Nanobody design against a DnaA C-terminal domain

The target is a chromosomal replication initiator DnaA C-terminal domain-containing protein from Bacteroidales.

Target sequence: MIMINEVSKKTGIPVNDLLGKSRKHEVSCVRQLYYKLLKEKTGFSTAKVAELCSRNHATVLYGIRKVNDMLQIGDKYAVRMWNKIKDLEA

Starting nanobody, numbered sequentially along the chain: QVQLVESGGGLVQAGGSLRLSCAASGYSLSTYNVGWFRQAPGKEREGVAAMFRKLGVTLYADSVKGRFTISRDKGKNTVYLQMDSLKPEDTATYYCAARRIGGVSFSRAQWGQGTQVTVSS

Co-folded model of the target and the binder:
Amino acid sequence: MIMINEVSKKTGIPVNDLLGKSRKHEVSCVRQLYYKLLKEKTGFSTAKVAELCSRNHATVLYGIRKVNDMLQIGDKYAVRMWNKIKDLEA
Amino acid sequence: QVQLVESGGGLVQAGGSLRLSCAASGYSLSTYNVGWFRQAPGKEREGVAAMFRKLGVTLYADSVKGRFTISRDKGKNTVYLQMDSLKPEDTATYYCAARRIGGVSFSRAQWGQGTQVTVSS
């Protein structure tokens, strides 16, 4: 899974939680930031990101939109976690 | 600053092959991720193949997997796209792109003028 170990190390969210279905706010937020990271770093479609993450496309599309909204309004947790991973090298 | 020149496009029969080249000038590709994108008339630009140096992975669009191969010549600062078993749906303008390692995305990558690939039945 591309970059997932680095995301886990930087955010403190275990890889199993990022790959899982946990609805805890902090886990869900970082999982959705991970989708955003993959979309931006690869430049490929959200459908390709969904394939890479073994998620359905609607889940990834919604997740990216939601975390973009959270970043726009300045959600503290989302901003802090994004700042930890946004510059990871692909 | 960044100058990428695509070549190798043309008209080819279905089932045929073409090799696209992308020559970089003005900078070394050693610190860049490289990729090929394409755009057909009336469609959005789509990623075809890309090499991510830091991650050590190569991605392909599902529609070209097993038929197209991206590669690079370290000594010539050139990126290639070998296209085999071409189909009419591969008809598009093909663009080379390079993005610095650690950059945000290919979305604002500098493109050349592109090279036309037309596959006839």

None of these binders has been made or tested, and all structures and effects on binding are predictions.

1. Problem: The starting nanobody has no reliable modelled position on the target, so Ser105, Phe106 and Arg108 in its CDR3 have no known partners. What does S105G/F106E/R108F do? Solution: Predicted affinity is higher, and this candidate becomes the best design so far. It settles into a defined pose, with Gly105, Glu106 and Phe108 grazing the target's helical residues Lys41, Glu40 and Thr42, respectively. Added flexibility and less positive charge may suit this lysine-bearing patch, but the three mutations share the credit.

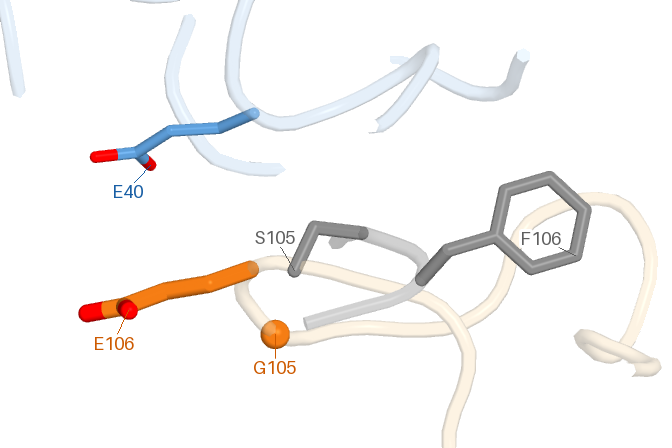
F106E and S105G near the target's Glu40, with the old binder laid onto the new pose; old side chains are gray, new ones orange and target residues blue. Only one of the repeated predictions is pictured each time, with dashes for its possible hydrogen bonds; the text counts only contacts that most of the models share.

2. Problem: The binder's Phe108 lightly touches the target's Thr42. What follows from F108G? Solution: The mutation is predicted to weaken binding and is dropped. The candidate has no dependable pose, suggesting that the ring helps seat CDR3 despite its light contact, or that glycine loosens the loop too much here.

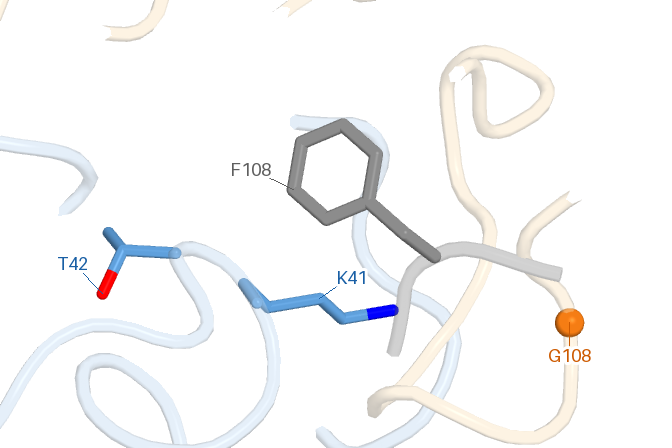
F108G overlaid on the earlier design's pose, with the target's Lys41 and Thr42.

3. Problem: Ser107 in CDR3 just reaches the target's Glu40. How does S107T fare? Solution: Predicted affinity is essentially unchanged, and serine stays. Thr107 hydrogen-bonds to the backbone of the target's Glu40 and Lys41 and rests against Gly43. However, the binder's Asn33 loses its hydrogen bond to the backbone of the target's Ala90, so gains and losses may cancel.

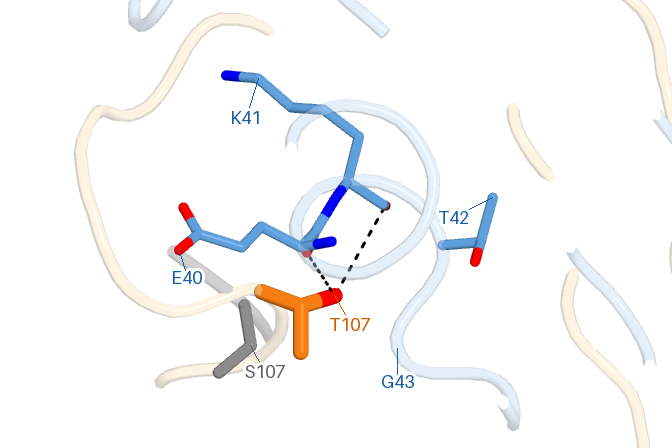
S107T with the target's Glu40, Lys41, Thr42 and Gly43.

4. Problem: Leu59 in CDR2 nestles against the target's Thr42, Phe44, Lys48 and Leu52. What is the effect of L59Y? Solution: Predicted affinity is much lower, so leucine is retained. No clear binding arrangement emerges. A rigid ring with a polar tip probably fits this largely hydrophobic patch less well than leucine does.

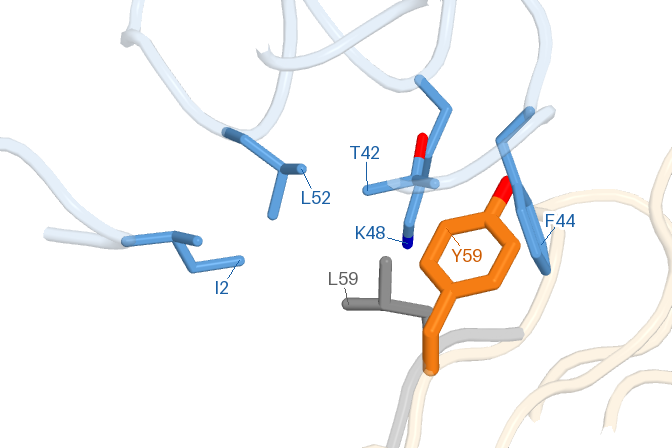
L59Y overlaid on the earlier design's pose, with the target's Ile2, Thr42, Phe44, Lys48 and Leu52.

5. Problem: With the binder's Leu59 still against that patch, what does L59V do? Solution: It is predicted to weaken binding sharply and is set aside. The pose again becomes uncertain. Valine is hydrophobic but shorter, and it branches closer to the backbone. Taken with the tyrosine result, this suggests that the patch selects for leucine's reach and shape.

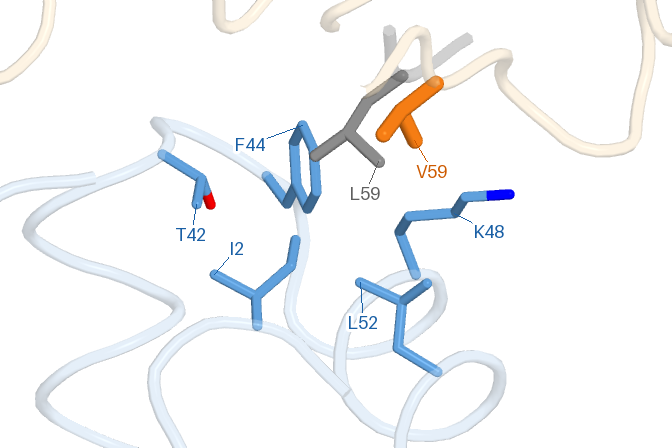
L59V with the target's Ile2, Thr42, Phe44, Lys48 and Leu52.

6. Problem: Phe52 in CDR2 lies against the target's Thr42. What comes of adding a hydroxyl through F52Y? Solution: In this background, predicted affinity is far lower, and the mutation is not kept. The candidate lacks a reliable pose, so contacts cannot explain the drop. The hydroxyl may find no suitable partner as the loops currently sit.

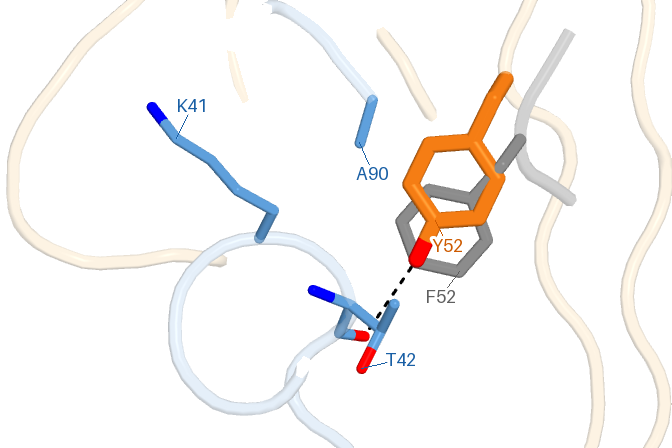
F52Y with the target's Lys41, Thr42 and Ala90.

7. Problem: The binder's Phe52 and Leu59 both contact the target's Thr42, with Leu59 also covering the Phe44 patch, while Gly102 in CDR3 skims the target's last residues, Glu89 and Ala90. How does F52Y/L59Y/G102I compare? Solution: The combination is predicted to weaken binding greatly and is discarded. No pose is well defined. Each tyrosine was already costly alone, so all we learn about Ile102 is that it does not rescue the pair.

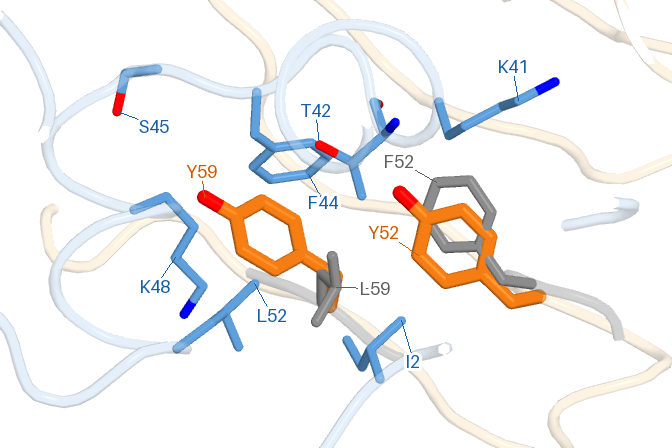
L59Y and F52Y overlaid on the earlier design's pose, with target residues including Thr42, Phe44, Lys48 and Leu52.

8. Problem: Lys54 in CDR2 lies along the target's Glu89 and Ala90 and forms a salt bridge with Glu89. The binder's Glu106 and Phe108 graze the target's Glu40 and Thr42. What does K54R/E106F/F108R do? Solution: Predicted affinity is much lower, and none of these mutations is carried forward. The candidate cannot be placed with confidence. Arg54 preserves the charge, but the other mutations undo part of the first gain, which could be enough to explain the loss.

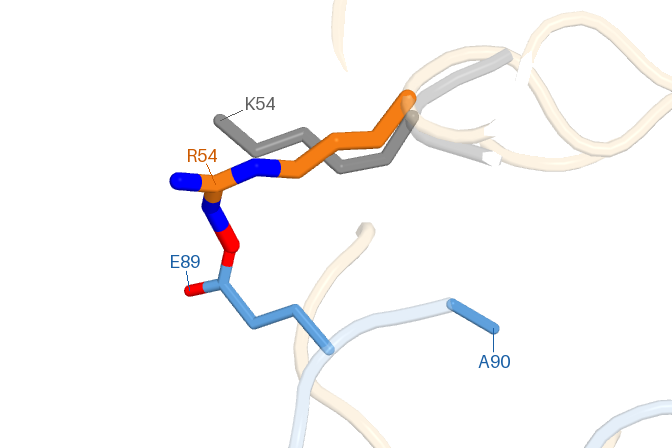
K54R with the target's Glu89 and Ala90.

9. Problem: The binder's Lys54 pairs with the target's Glu89, and its Gly103 and Gly105 brush the target's Lys41. What happens with K54R/G103Y/G105S? Solution: This candidate is predicted to weaken binding and is rejected. Its placement is uncertain. Replacing both glycines may restrict CDR3, or the broader arginine tip may fit poorly, but the effects cannot be separated.

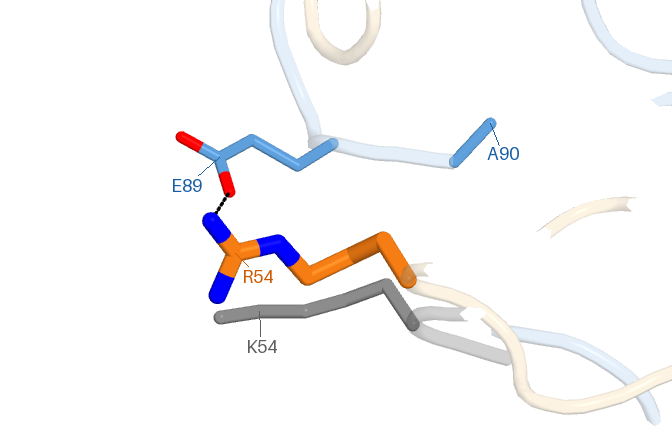
K54R beside the target's Glu89 and Ala90.

10. Problem: The binder's Gly102 makes only glancing contact with the target's Glu89 and Ala90. What is the effect of G102R? Solution: The mutation is predicted to strengthen binding, giving a new best design so far. Arg102 lies against Glu89, and the binder's Lys54, Leu55 and Ile101 gain backbone-to-backbone hydrogen bonds with Ala90. The binder's Leu55 loses contact with the target's Ile2, and its Leu59 with the target's Lys48. A long, positive side chain plausibly suits the acidic tail and helps CDR2 and CDR3 close around it.

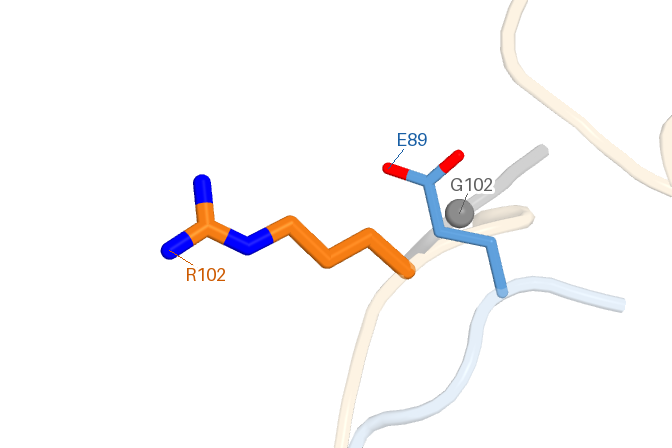
G102R with the target's Glu89.

11. Problem: The binder's Lys54 now holds the target's tail through packing, a salt bridge to Glu89 and a backbone hydrogen bond to Ala90. How does K54Y fare? Solution: Predicted affinity is far lower, so lysine stays. No trustworthy pose remains. Tyrosine cannot form the salt bridge, and its ring may also disturb the backbone pairing.

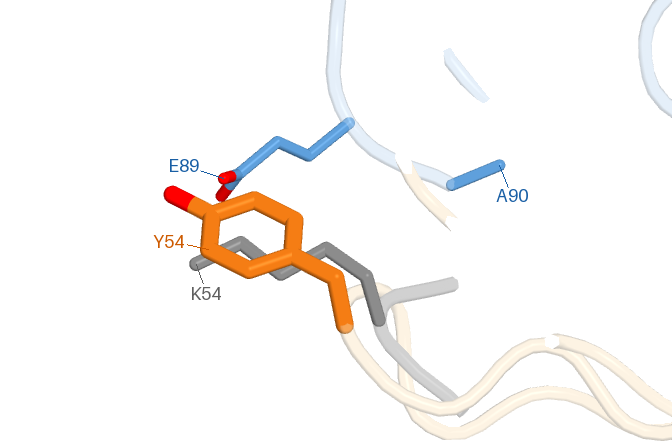
K54Y with the target's Glu89 and Ala90.

12. Problem: Ala50 in CDR2 sits against Phe44, in a loop of the target. What follows from A50Y? Solution: Binding is predicted to weaken severely, and alanine is kept. The candidate has no settled position. Where a methyl group already reaches the target, a tyrosine ring probably has too little room.

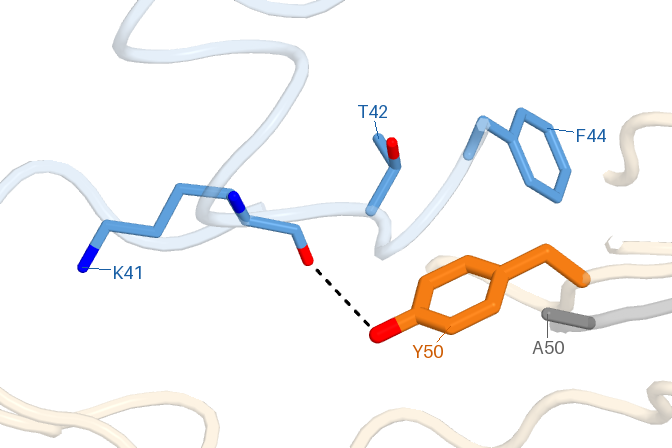
A50Y with the target's Lys41, Thr42 and Phe44.

13. Problem: The binder's Phe52 still rests on the target's Thr42. What does F52Y do with Arg102 in place? Solution: This time predicted affinity is higher, and the candidate becomes the best design so far. Tyr52 keeps the packing and adds a hydrogen bond to the backbone of Thr42. Only G102R separates this candidate from the sixth, so the firmer hold on the target's tail may position the hydroxyl to find its partner. A mutation's value can depend on the rest of the design.

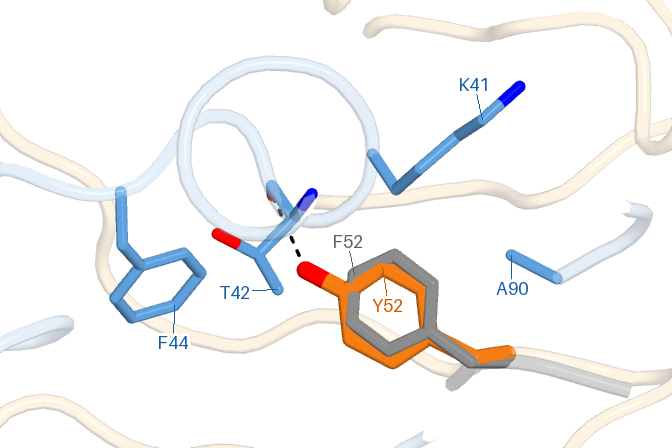
F52Y with the target's Lys41, Thr42, Phe44 and Ala90.

14. Problem: Thr31 in CDR1 has no consistent contact with the target. What is the effect of T31N? Solution: Predicted affinity stays about level, and threonine is retained. Asn31 makes no steady contact either, as might be expected of a polar swap outside the interface.

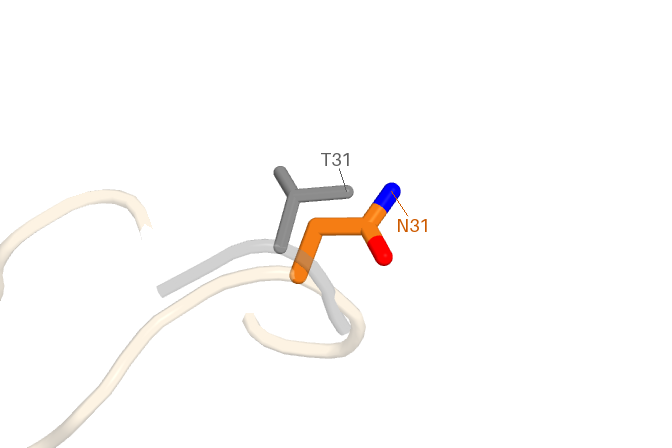
T31N, with no target residue close enough to be drawn.

15. Problem: The binder's Leu59 contacts the target's Thr42, Phe44 and Leu52. In CDR3, Val104 lies against the target's Lys86 and Asp87, and Ser107 against its Glu40. How does L59F/V104P/S107T compare? Solution: Predicted affinity is much lower, and the set is dropped. The pose is no longer reliable. Phe59 is a suspect, given the earlier replacements of leucine, and proline could distort CDR3. Thr107 was neutral in an earlier background, but no single mutation can be blamed here.

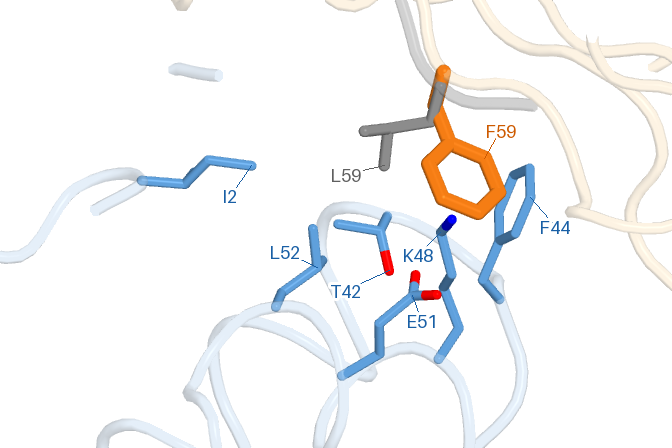
L59F overlaid on the earlier design's pose, with the target's Ile2, Thr42, Phe44, Lys48, Glu51 and Leu52.

16. Problem: The binder's Gly105 now grazes the target's Glu40. What does G105K do? Solution: It is predicted to weaken binding, so glycine stays. Lys105 finds no lasting partner, despite the nearby glutamate. The binder's Tyr52 gains contact with the target's Ala90, but its Gly103 loses a backbone hydrogen bond to the target's Lys41. Its Val104 and Phe108 also slip off the target's Lys86 and Gly43, respectively. The loop probably needs glycine's compactness or flexibility here.

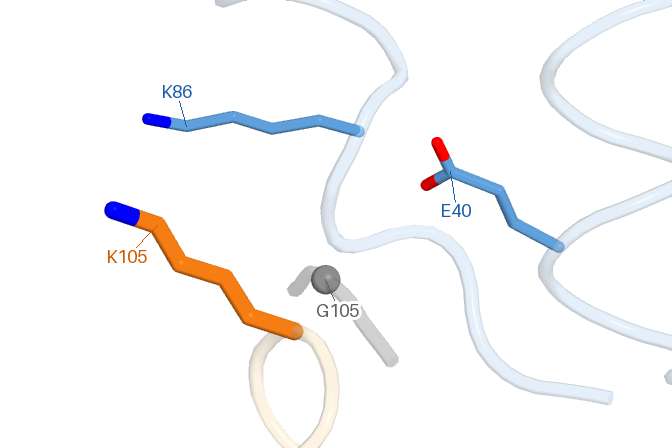
G105K with the target's Glu40 and Lys86.

17. Problem: Arg99 in CDR3 sits close to the target's Lys41, which is also positive. What comes of R99G? Solution: Predicted affinity is much higher, making this the best design so far. Gly99 has no steady target contact, but its neighbors gain several with the target's Glu40: Gly105 hydrogen-bonds through its backbone, Glu106 makes side-by-side contact, and Ser107 pairs backbone to backbone. The binder's Phe108 gives up contact with the target's Gly43. Removing charge repulsion and bulk likely lets CDR3 settle against the helix.

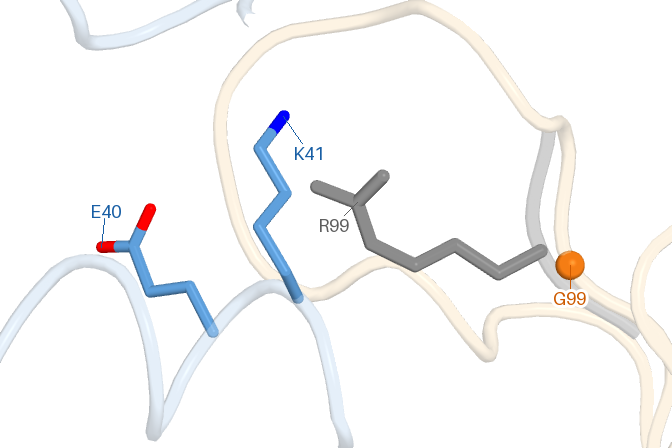
R99G with the target's Glu40 and Lys41.

18. Problem: The backbone of the binder's Gly103 hydrogen-bonds to the target's Lys41. How does G103D fare? Solution: The mutation is predicted to weaken binding markedly and is not adopted. Asp103 keeps the hydrogen bond but gains no salt bridge, while the binder's Glu106 and Phe108 lose their contacts with the target's Glu40 and Thr42. A side chain here may force a change in loop shape that is felt further along CDR3.

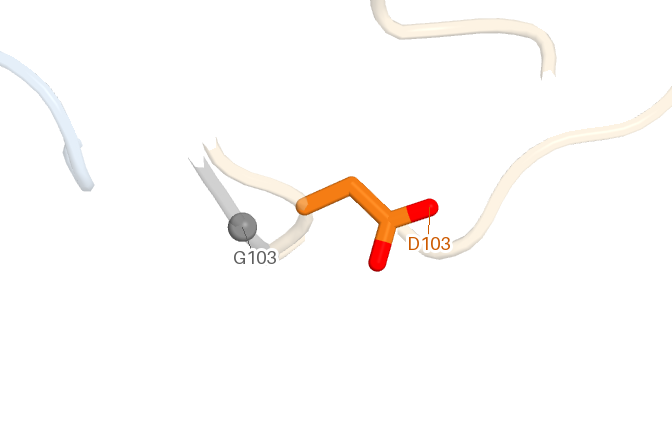
G103D, with no target residue close enough to be drawn.

The best design overall is candidate 17, which carries F52Y/R99G/G102R/S105G/F106E/R108F. Its modelled interface is confident, and its predicted affinity is far higher than that of the starting nanobody.

Final sequence: QVQLVESGGGLVQAGGSLRLSCAASGYSLSTYNVGWFRQAPGKEREGVAAMYRKLGVTLYADSVKGRFTISRDKGKNTVYLQMDSLKPEDTATYYCAAGRIRGVGESFAQWGQGTQVTVSS

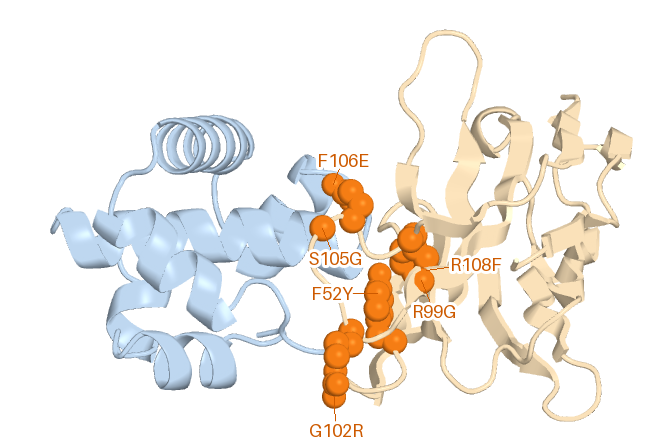
The final complex, with the target pale blue, the binder pale orange and the side chains that differ from the start as orange spheres.

The predictions favor a binder that holds two parts of this target together. One is the acidic tail, where the binder's positive Lys54 and Arg102 both form salt bridges with the target's Glu89 in the final model. The backbones of the binder's Lys54, Leu55 and Ile101 pair with the target's Ala90, and its Val104 rests on the target's Lys86 and Asp87.

The other is the helix end at the target's Glu40 to Thr42, with the hydrophobic patch around Phe44 and Leu52. The patch favors leucine at binder position 59 and a small side chain at 50. The helix end offers backbone hydrogen bonds, taken up by the binder's Ser107 and, once Arg102 is present, by Tyr52. Phenylalanine at 108 adds contact with the target's Thr42, and glycines at 99, 103 and 105 appear to let CDR3 lie close.

The predictions disfavor a bulky positive residue at binder position 99, tyrosine at 50 or 54, a shorter or aromatic replacement for Leu59, and stripping the side chain from 108. They also warn against adding a charge merely because an opposite one is nearby: at 103 and 105, glycine gives higher predicted affinity than the seemingly complementary residue.